User: How can a small protein grip a helical surface where charged side chains, which favor water, surround hydrophobic ones? The target is an HPt domain-containing protein.

Target sequence: MSNLEHVRVLSQDEPVRLDPDRLQELYKQLGEAGAEDVVCRAMEELAVRLSHTERLFRQHKLVEMRKAARSLTGIADQIGMNDLSRVAGDVTRCIDARDAVALAATLSRLLRIGERSLTAIWDMQDVPV

Starting minibinder: EEENAGLTEAQIAAKARRYRRRMRRFFDILEEGMRTLDEEAFLAAVEQAIEDDPEAEPPAEYFVDTFRRRLAALQ

In silico complex, binder last:
Amino acid sequence: MSNLEHVRVLSQDEPVRLDPDRLQELYKQLGEAGAEDVVCRAMEELAVRLSHTERLFRQHKLVEMRKAARSLTGIADQIGMNDLSRVAGDVTRCIDARDAVALAATLSRLLRIGERSLTAIWDMQDVPV
Amino acid sequence: EEENAGLTEAQIAAKARRYRRRMRRFFDILEEGMRTLDEEAFLAAVEQAIEDDPEAEPPAEYFVDTFRRRLAALQ
């Protein structure tokens, strides 16, 4: 693998970071059962809305796509997925700027970061709370 | 959260376990699908999961989309 391809692979494997302070605050405010319910429901909602955002892009329904992306920021913030929230915000900015090339690239990034965020929180189930 | 108003701790925990079990099943289906690269078997497993738990249908599309994106990237 060339050095350039090695760099591309590292970018595609970009790690995401979950906000442990936000997760601890959820447990403090809601208790263990309540926080687990919020996190698990949020994971399902994120899956649904990530697919919805991509479908709306394919259908050229950018007004609805912007609304779906804003919804993603709220859900991601609730469970400490700060990277996902930022990229979802970037999607709304690309739509507002009418930048079709950046929008397509940012959607691809959204889907990658969304997948890694869901995997990261799924894998953290054995991390002490 | 407000949706848990009136539920006991045991009832909230049972809800959380149902959500976790549903997501575990889809992550397992995706992992197996990526191991075999057999789209027909993958889709059949997703359909069976929905049949066993109809409330799983909304998130299922995400896992199908993810499998297809990963499969396309191998070409």
């Amino acid at each position: 693998m060339s050095n350039l391809e090695h760099v591309r692979v590292l970018s595609q494997d970009e790690p995401v970071r979950l906000d442990p302070d936000r997760l601890q605050e959820l447990y403090k405010q809601l208790g263990e059962a309540g926080a687990e319910d919020v996190v698990c429901r949020a994971m399902e909602e994120l899956a649904v809305r990530l697919s919805h955002t991509e479908r709306l892009f394919r259908q050229h329904k950018l007004v609805e796509m912007r609304k779906a992306a804003r919804s993603l920021t709220g859900i991601a913030d609730q469970i400490g997925m700060n990277d996902l929230s930022r990229v979802a915000g970037d999607v709304t900015r690309c739509i507002d700027a009418r930048d079709a090339v950046a929008l397509a690239a940012t959607l691809s990034r959204l889907l990658r970061i969304g997948e890694r965020s869901l995997t990261a929180i799924w894998d953290m189930q054995d991390v002490p709370v | 959260e407000e949706e848990n108003a009136g539920l006991t701790e045991a009832q909230i925990a049972a809800k959380a376990r149902r959500y976790r079990r549903r997501m575990r099943r889809f992550f397992d289906i995706l992992e197996e699908g990526m191991r075999t690269l057999d789209e027909e078997a993958f889709l059949a497993a997703v359909e069976q999961a929905i049949e066993d738990d109809p409330e799983a249908e909304p998130p299922a599309e995400y896992f199908v989309d993810t499998f297809r994106r990963r499969l396309a990237a191998l070409q």

Advisor: It has to balance burial against charge pairing, here mainly through its helices 1 and 3. Every structure and outcome discussed is a computed prediction, untested by experiment.

User: Does the binder substitution N4R undermine what the starting design does well?

Advisor: No, it is predicted to keep pace. The loop loses its hydrogen bond to target D37, and arginine finds no steady partner. Binder E3 and K15 also lose salt bridges, suggesting these polar links contribute little. The start remains the running best.

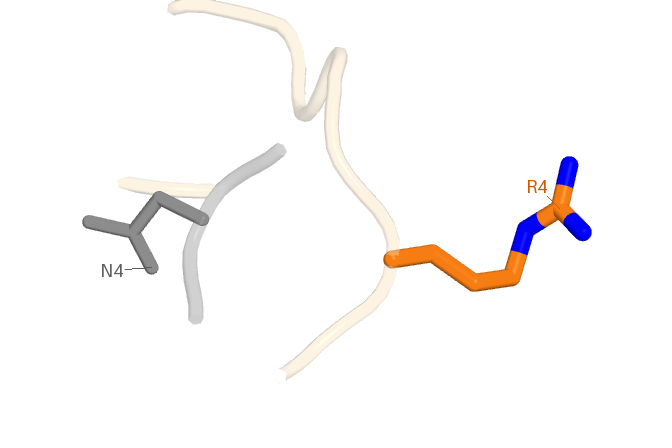
Binder N4R, with the old binder overlaid on the new pose, old side chain gray and new orange; target residues, blue in close-ups, are too distant to appear. Here and below, any dashes link polar atoms that lie close in one sampled model; the text follows the consensus of the predictions, so the two can differ.

User: Is A16M likely to make the binder stickier?

Advisor: No, it is predicted to be far less sticky. Alanine in helix 1 fits against target E36 and D37, whereas the methionine variant has no reliable placement. Space there is probably tight.

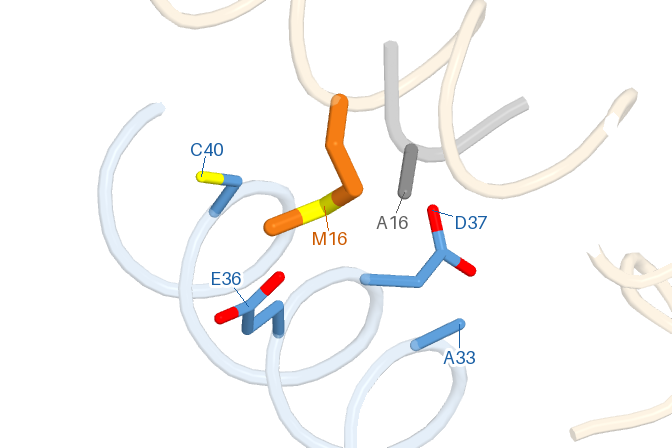
Binder A16M beside target E36, D37 and C40.

User: Does the variant with E1Q, R22Q and R70Q retain less affinity than the running best?

Advisor: Yes, far less predicted affinity, with an uncertain pose. Binder E1 only grazes the target, but R22 and R70 pair with target E44 and E115. Neutralizing the arginines plausibly hurts, though no substitution is isolated.

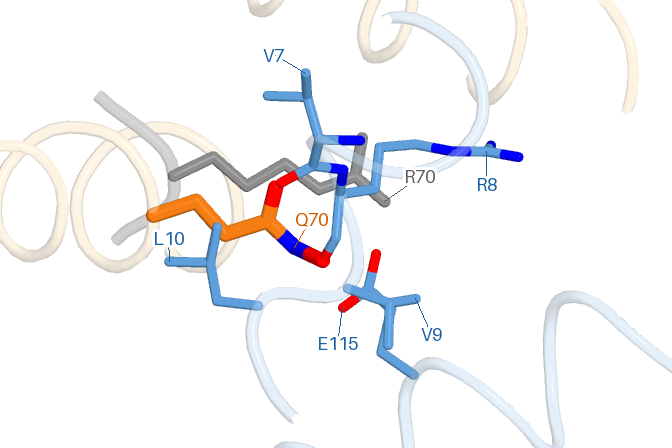
Binder R70Q with target R8, L10 and E115.

User: Tag the variant with E1I, I12K and P59R: better, worse or tie.

Advisor: Worse, by a wide predicted margin, and without a dependable pose. Binder I12 normally rests on target A33, and P59 on target E44 and V48. Long, charged replacements may fit poorly, but the three effects cannot be separated.

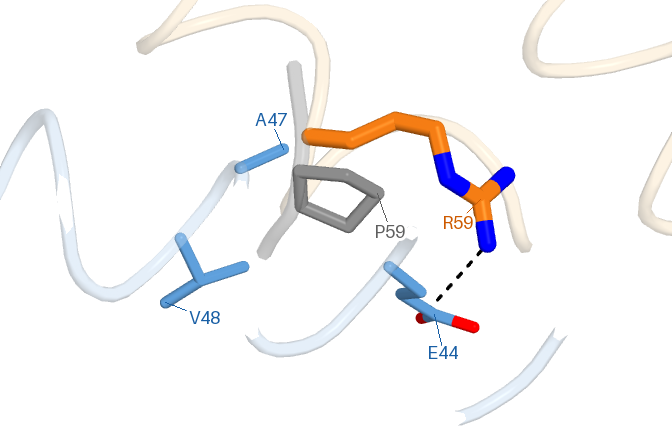
Binder P59R near target E44, A47 and V48.

User: Does P59N alone reduce binding?

Advisor: Yes, predicted binding falls sharply. Asparagine keeps the contact with target E44 but loses V48. Proline's compact, rigid ring may supply both nonpolar contact and the shape this end of helix 3 needs.

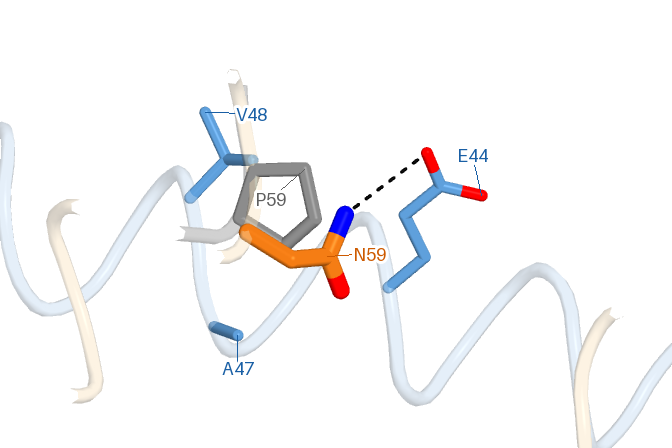
Binder P59N near target E44, A47 and V48.

User: Do R22Y, Y62G and T66K together undermine the running best?

Advisor: Yes, severely, in a prediction that settles on no clear pose. They remove the charge pairing with target E44, delete the ring covering target A47, L50 and L118, and alter a contact with target E115. The lost ring is a reasonable suspect, but any could contribute.

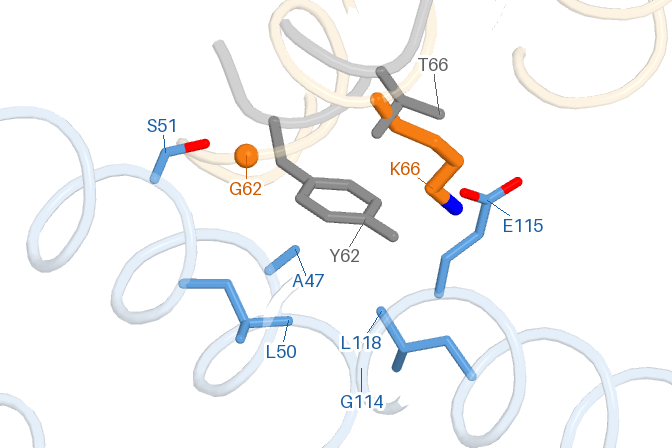
Binder Y62G and T66K, overlaid on the earlier pose, with target A47, L50, E115 and L118.

User: Is R20L likely to make the binder stickier?

Advisor: No, expect it to be much less sticky. Leucine keeps touching target W122 and reaches Q125, but cannot replace arginine's salt bridge to target E36. Binder K15 and T66 lose contacts too, so the disturbance seems to spread.

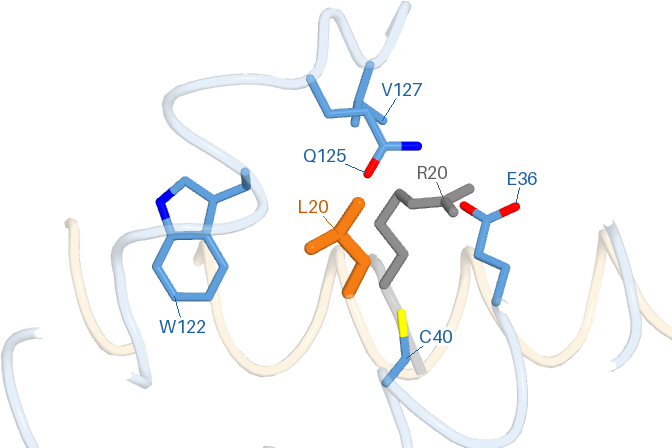
Binder R20L with target E36, W122 and Q125.

User: Does the E61P variant retain less affinity?

Advisor: No, it is predicted to hold more, and becomes the running best. Glutamate touches target S51 and pairs with R55, while proline hardly reaches either, so the contacts do not explain the gain.

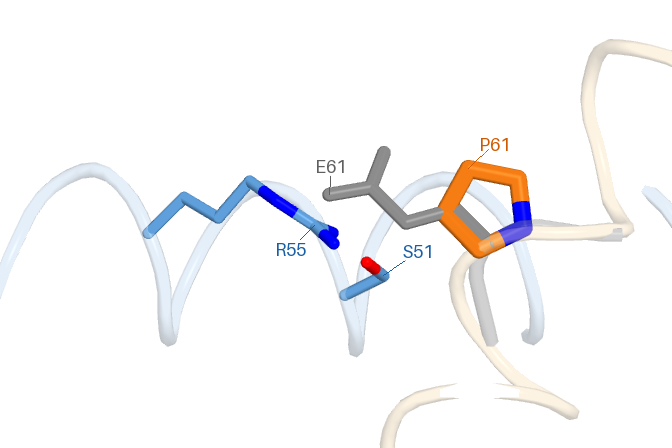
Binder E61P beside target S51 and R55.

User: How would you tag adding E1Y, A13V and R24V: better, worse or tie?

Advisor: Far worse, as modelled. Binder Y1 gains contact with target L30, and V13 with target A33. V24 stays on target W122 but loses arginine's salt bridge to target D126, and binder D65 loses its hydrogen bond to target S51. The culprit is unclear, but extra nonpolar contact does not compensate.

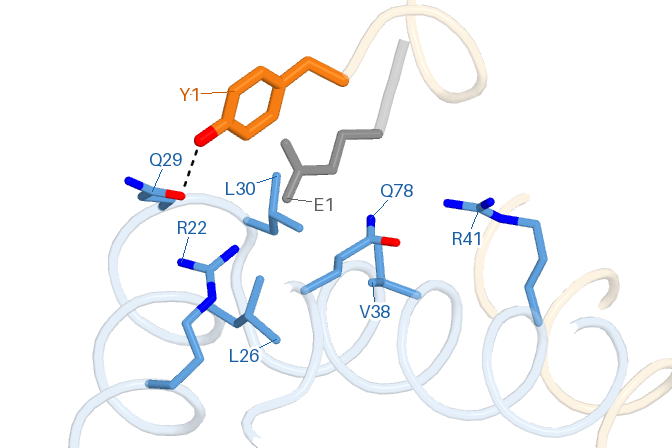
Binder E1Y near target L30, V38 and R41.

User: Does R20M reduce binding?

Advisor: Yes, predicted binding drops steeply, leaving no trustworthy pose. Like leucine, methionine is hydrophobic and cannot pair with target E36. Together, these variants suggest that arginine's charged tip matters beside this acidic patch.

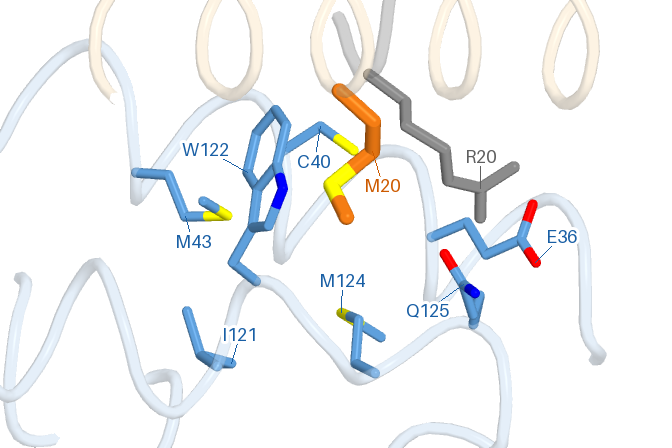
Binder R20M with target E36, C40 and W122.

User: Does P61Q undermine what the running best does well?

Advisor: No, it keeps pace in the prediction, and proline stays. Glutamine only brushes target S51. Since both serve, the earlier gain may reflect removing glutamate's charge more than adding proline's rigidity.

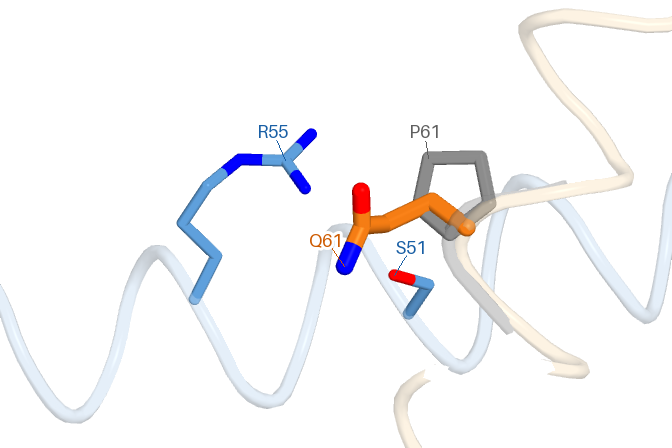
Binder P61Q beside target S51 and R55.

User: Is N4Y likely to make the binder stickier?

Advisor: No, predicted binding is about unchanged, so N4 stays. Tyrosine keeps the hydrogen bond to target D37, adds one to the backbone of target G34, and lies against target L30 and V38. Meanwhile binder P59 slips off target V48, possibly offsetting those gains.

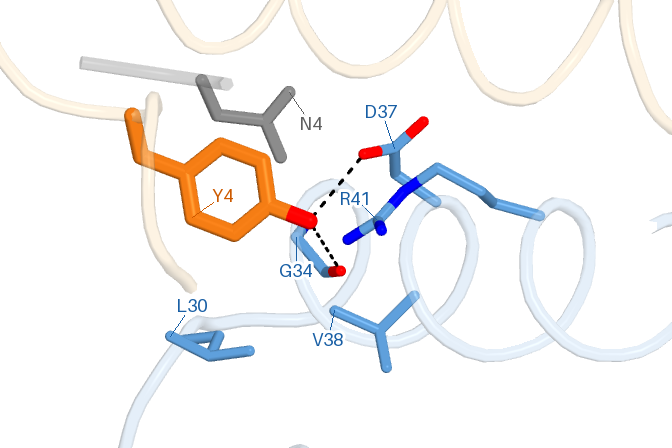
Binder N4Y with target L30, G34, D37 and V38.

User: Does the Y62M variant retain less affinity?

Advisor: Yes, much less is predicted, and its placement is unreliable. Tyrosine spans target A47, L50 and L118. Flexible methionine probably cannot cover that hydrophobic patch as a broad ring does.

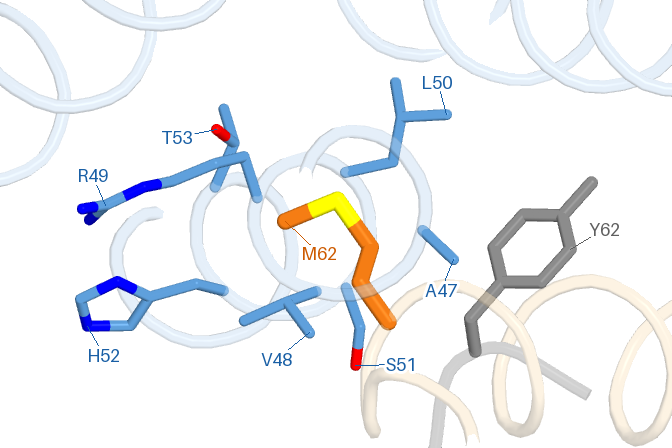
Binder Y62M, overlaid on the earlier pose, with target A47, L50 and S51.

User: Tag the D65L variant: better, worse or tie.

Advisor: Better in the prediction, making it the running best. Aspartate bonds with target S51 and R55 but sits near the like-charged E54. Leucine instead nestles against target S51, E54 and L111. Relieved repulsion and added burial probably outweigh the lost polar links, which include salt bridges from binder R22 and R69.

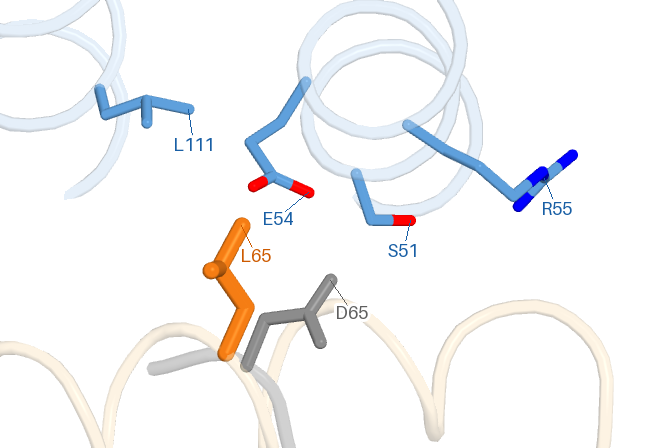
Binder D65L with target S51, E54, R55 and L111.

User: Does combining R24K, F27L and P58G reduce binding?

Advisor: No, predicted binding increases, and all three carry forward. Binder positions 24 and 27 still touch target W122, and 58 remains peripheral. Binder R22 regains its salt bridge to target E44, while M23, T66 and R69 give up contacts. No single substitution can take the credit.

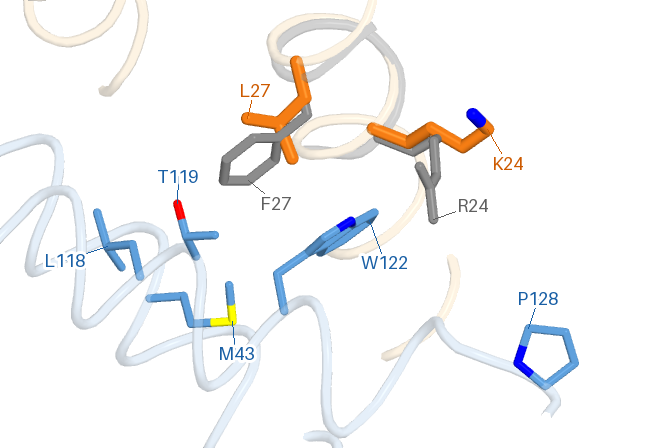
Binder F27L and R24K near target M43, L118 and W122.

User: Does A16L undermine the running best?

Advisor: Yes, heavily, according to the prediction. The binder shifts, with leucine meeting target V39 and M124 in place of E36 and D37, and binder N4 and I12 leaving their partners. As with methionine, bulk here seems incompatible with the original fit.

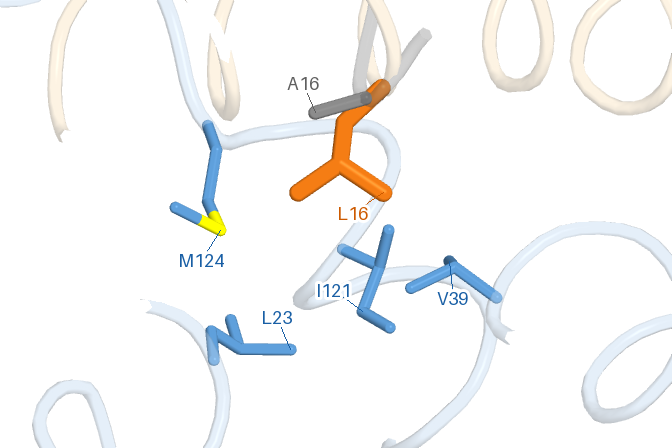
Binder A16L, with the old binder overlaid on the new pose, near target V39 and M124.

User: Which variant ranks highest overall?

Advisor: The one carrying R24K, F27L, P58G, E61P and D65L. It is predicted to bind far better than the start, with a confidently modelled interface.

Its sequence: EEENAGLTEAQIAAKARRYRRRMKRFLDILEEGMRTLDEEAFLAAVEQAIEDDPEAEGPAPYFVLTFRRRLAALQ

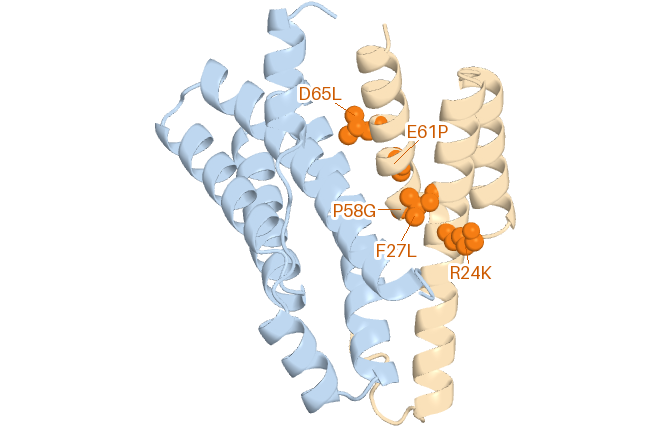
The whole final complex, target pale blue and binder pale orange, with side chains that differ from the start as orange spheres.

User: What does this target want from a binder?

Advisor: On binder helix 1, the predictions favor a small alanine at 16, against target E36 and D37, and arginine at 20, although in the final pose it rests on target C40 without the earlier salt bridge. Binder Y19 covers target C40, R41 and E44, while M23, K24 and L27 gather around target W122.

On helix 3, they favor proline at 59, an uncharged residue at 61, tyrosine at 62 over the hydrophobic patch, and leucine at 65 beside target L111. Binder R22 and R70 pair with target E44 and E115 and look worth keeping, though neither is varied alone.

The predictions argue against bulk at binder position 16, hydrophobic replacements at 20, losing the rings at 59 or 62, and acidic side chains at 61 or 65. Loop position 4 tolerates change, but extra contacts there bring no predicted gain.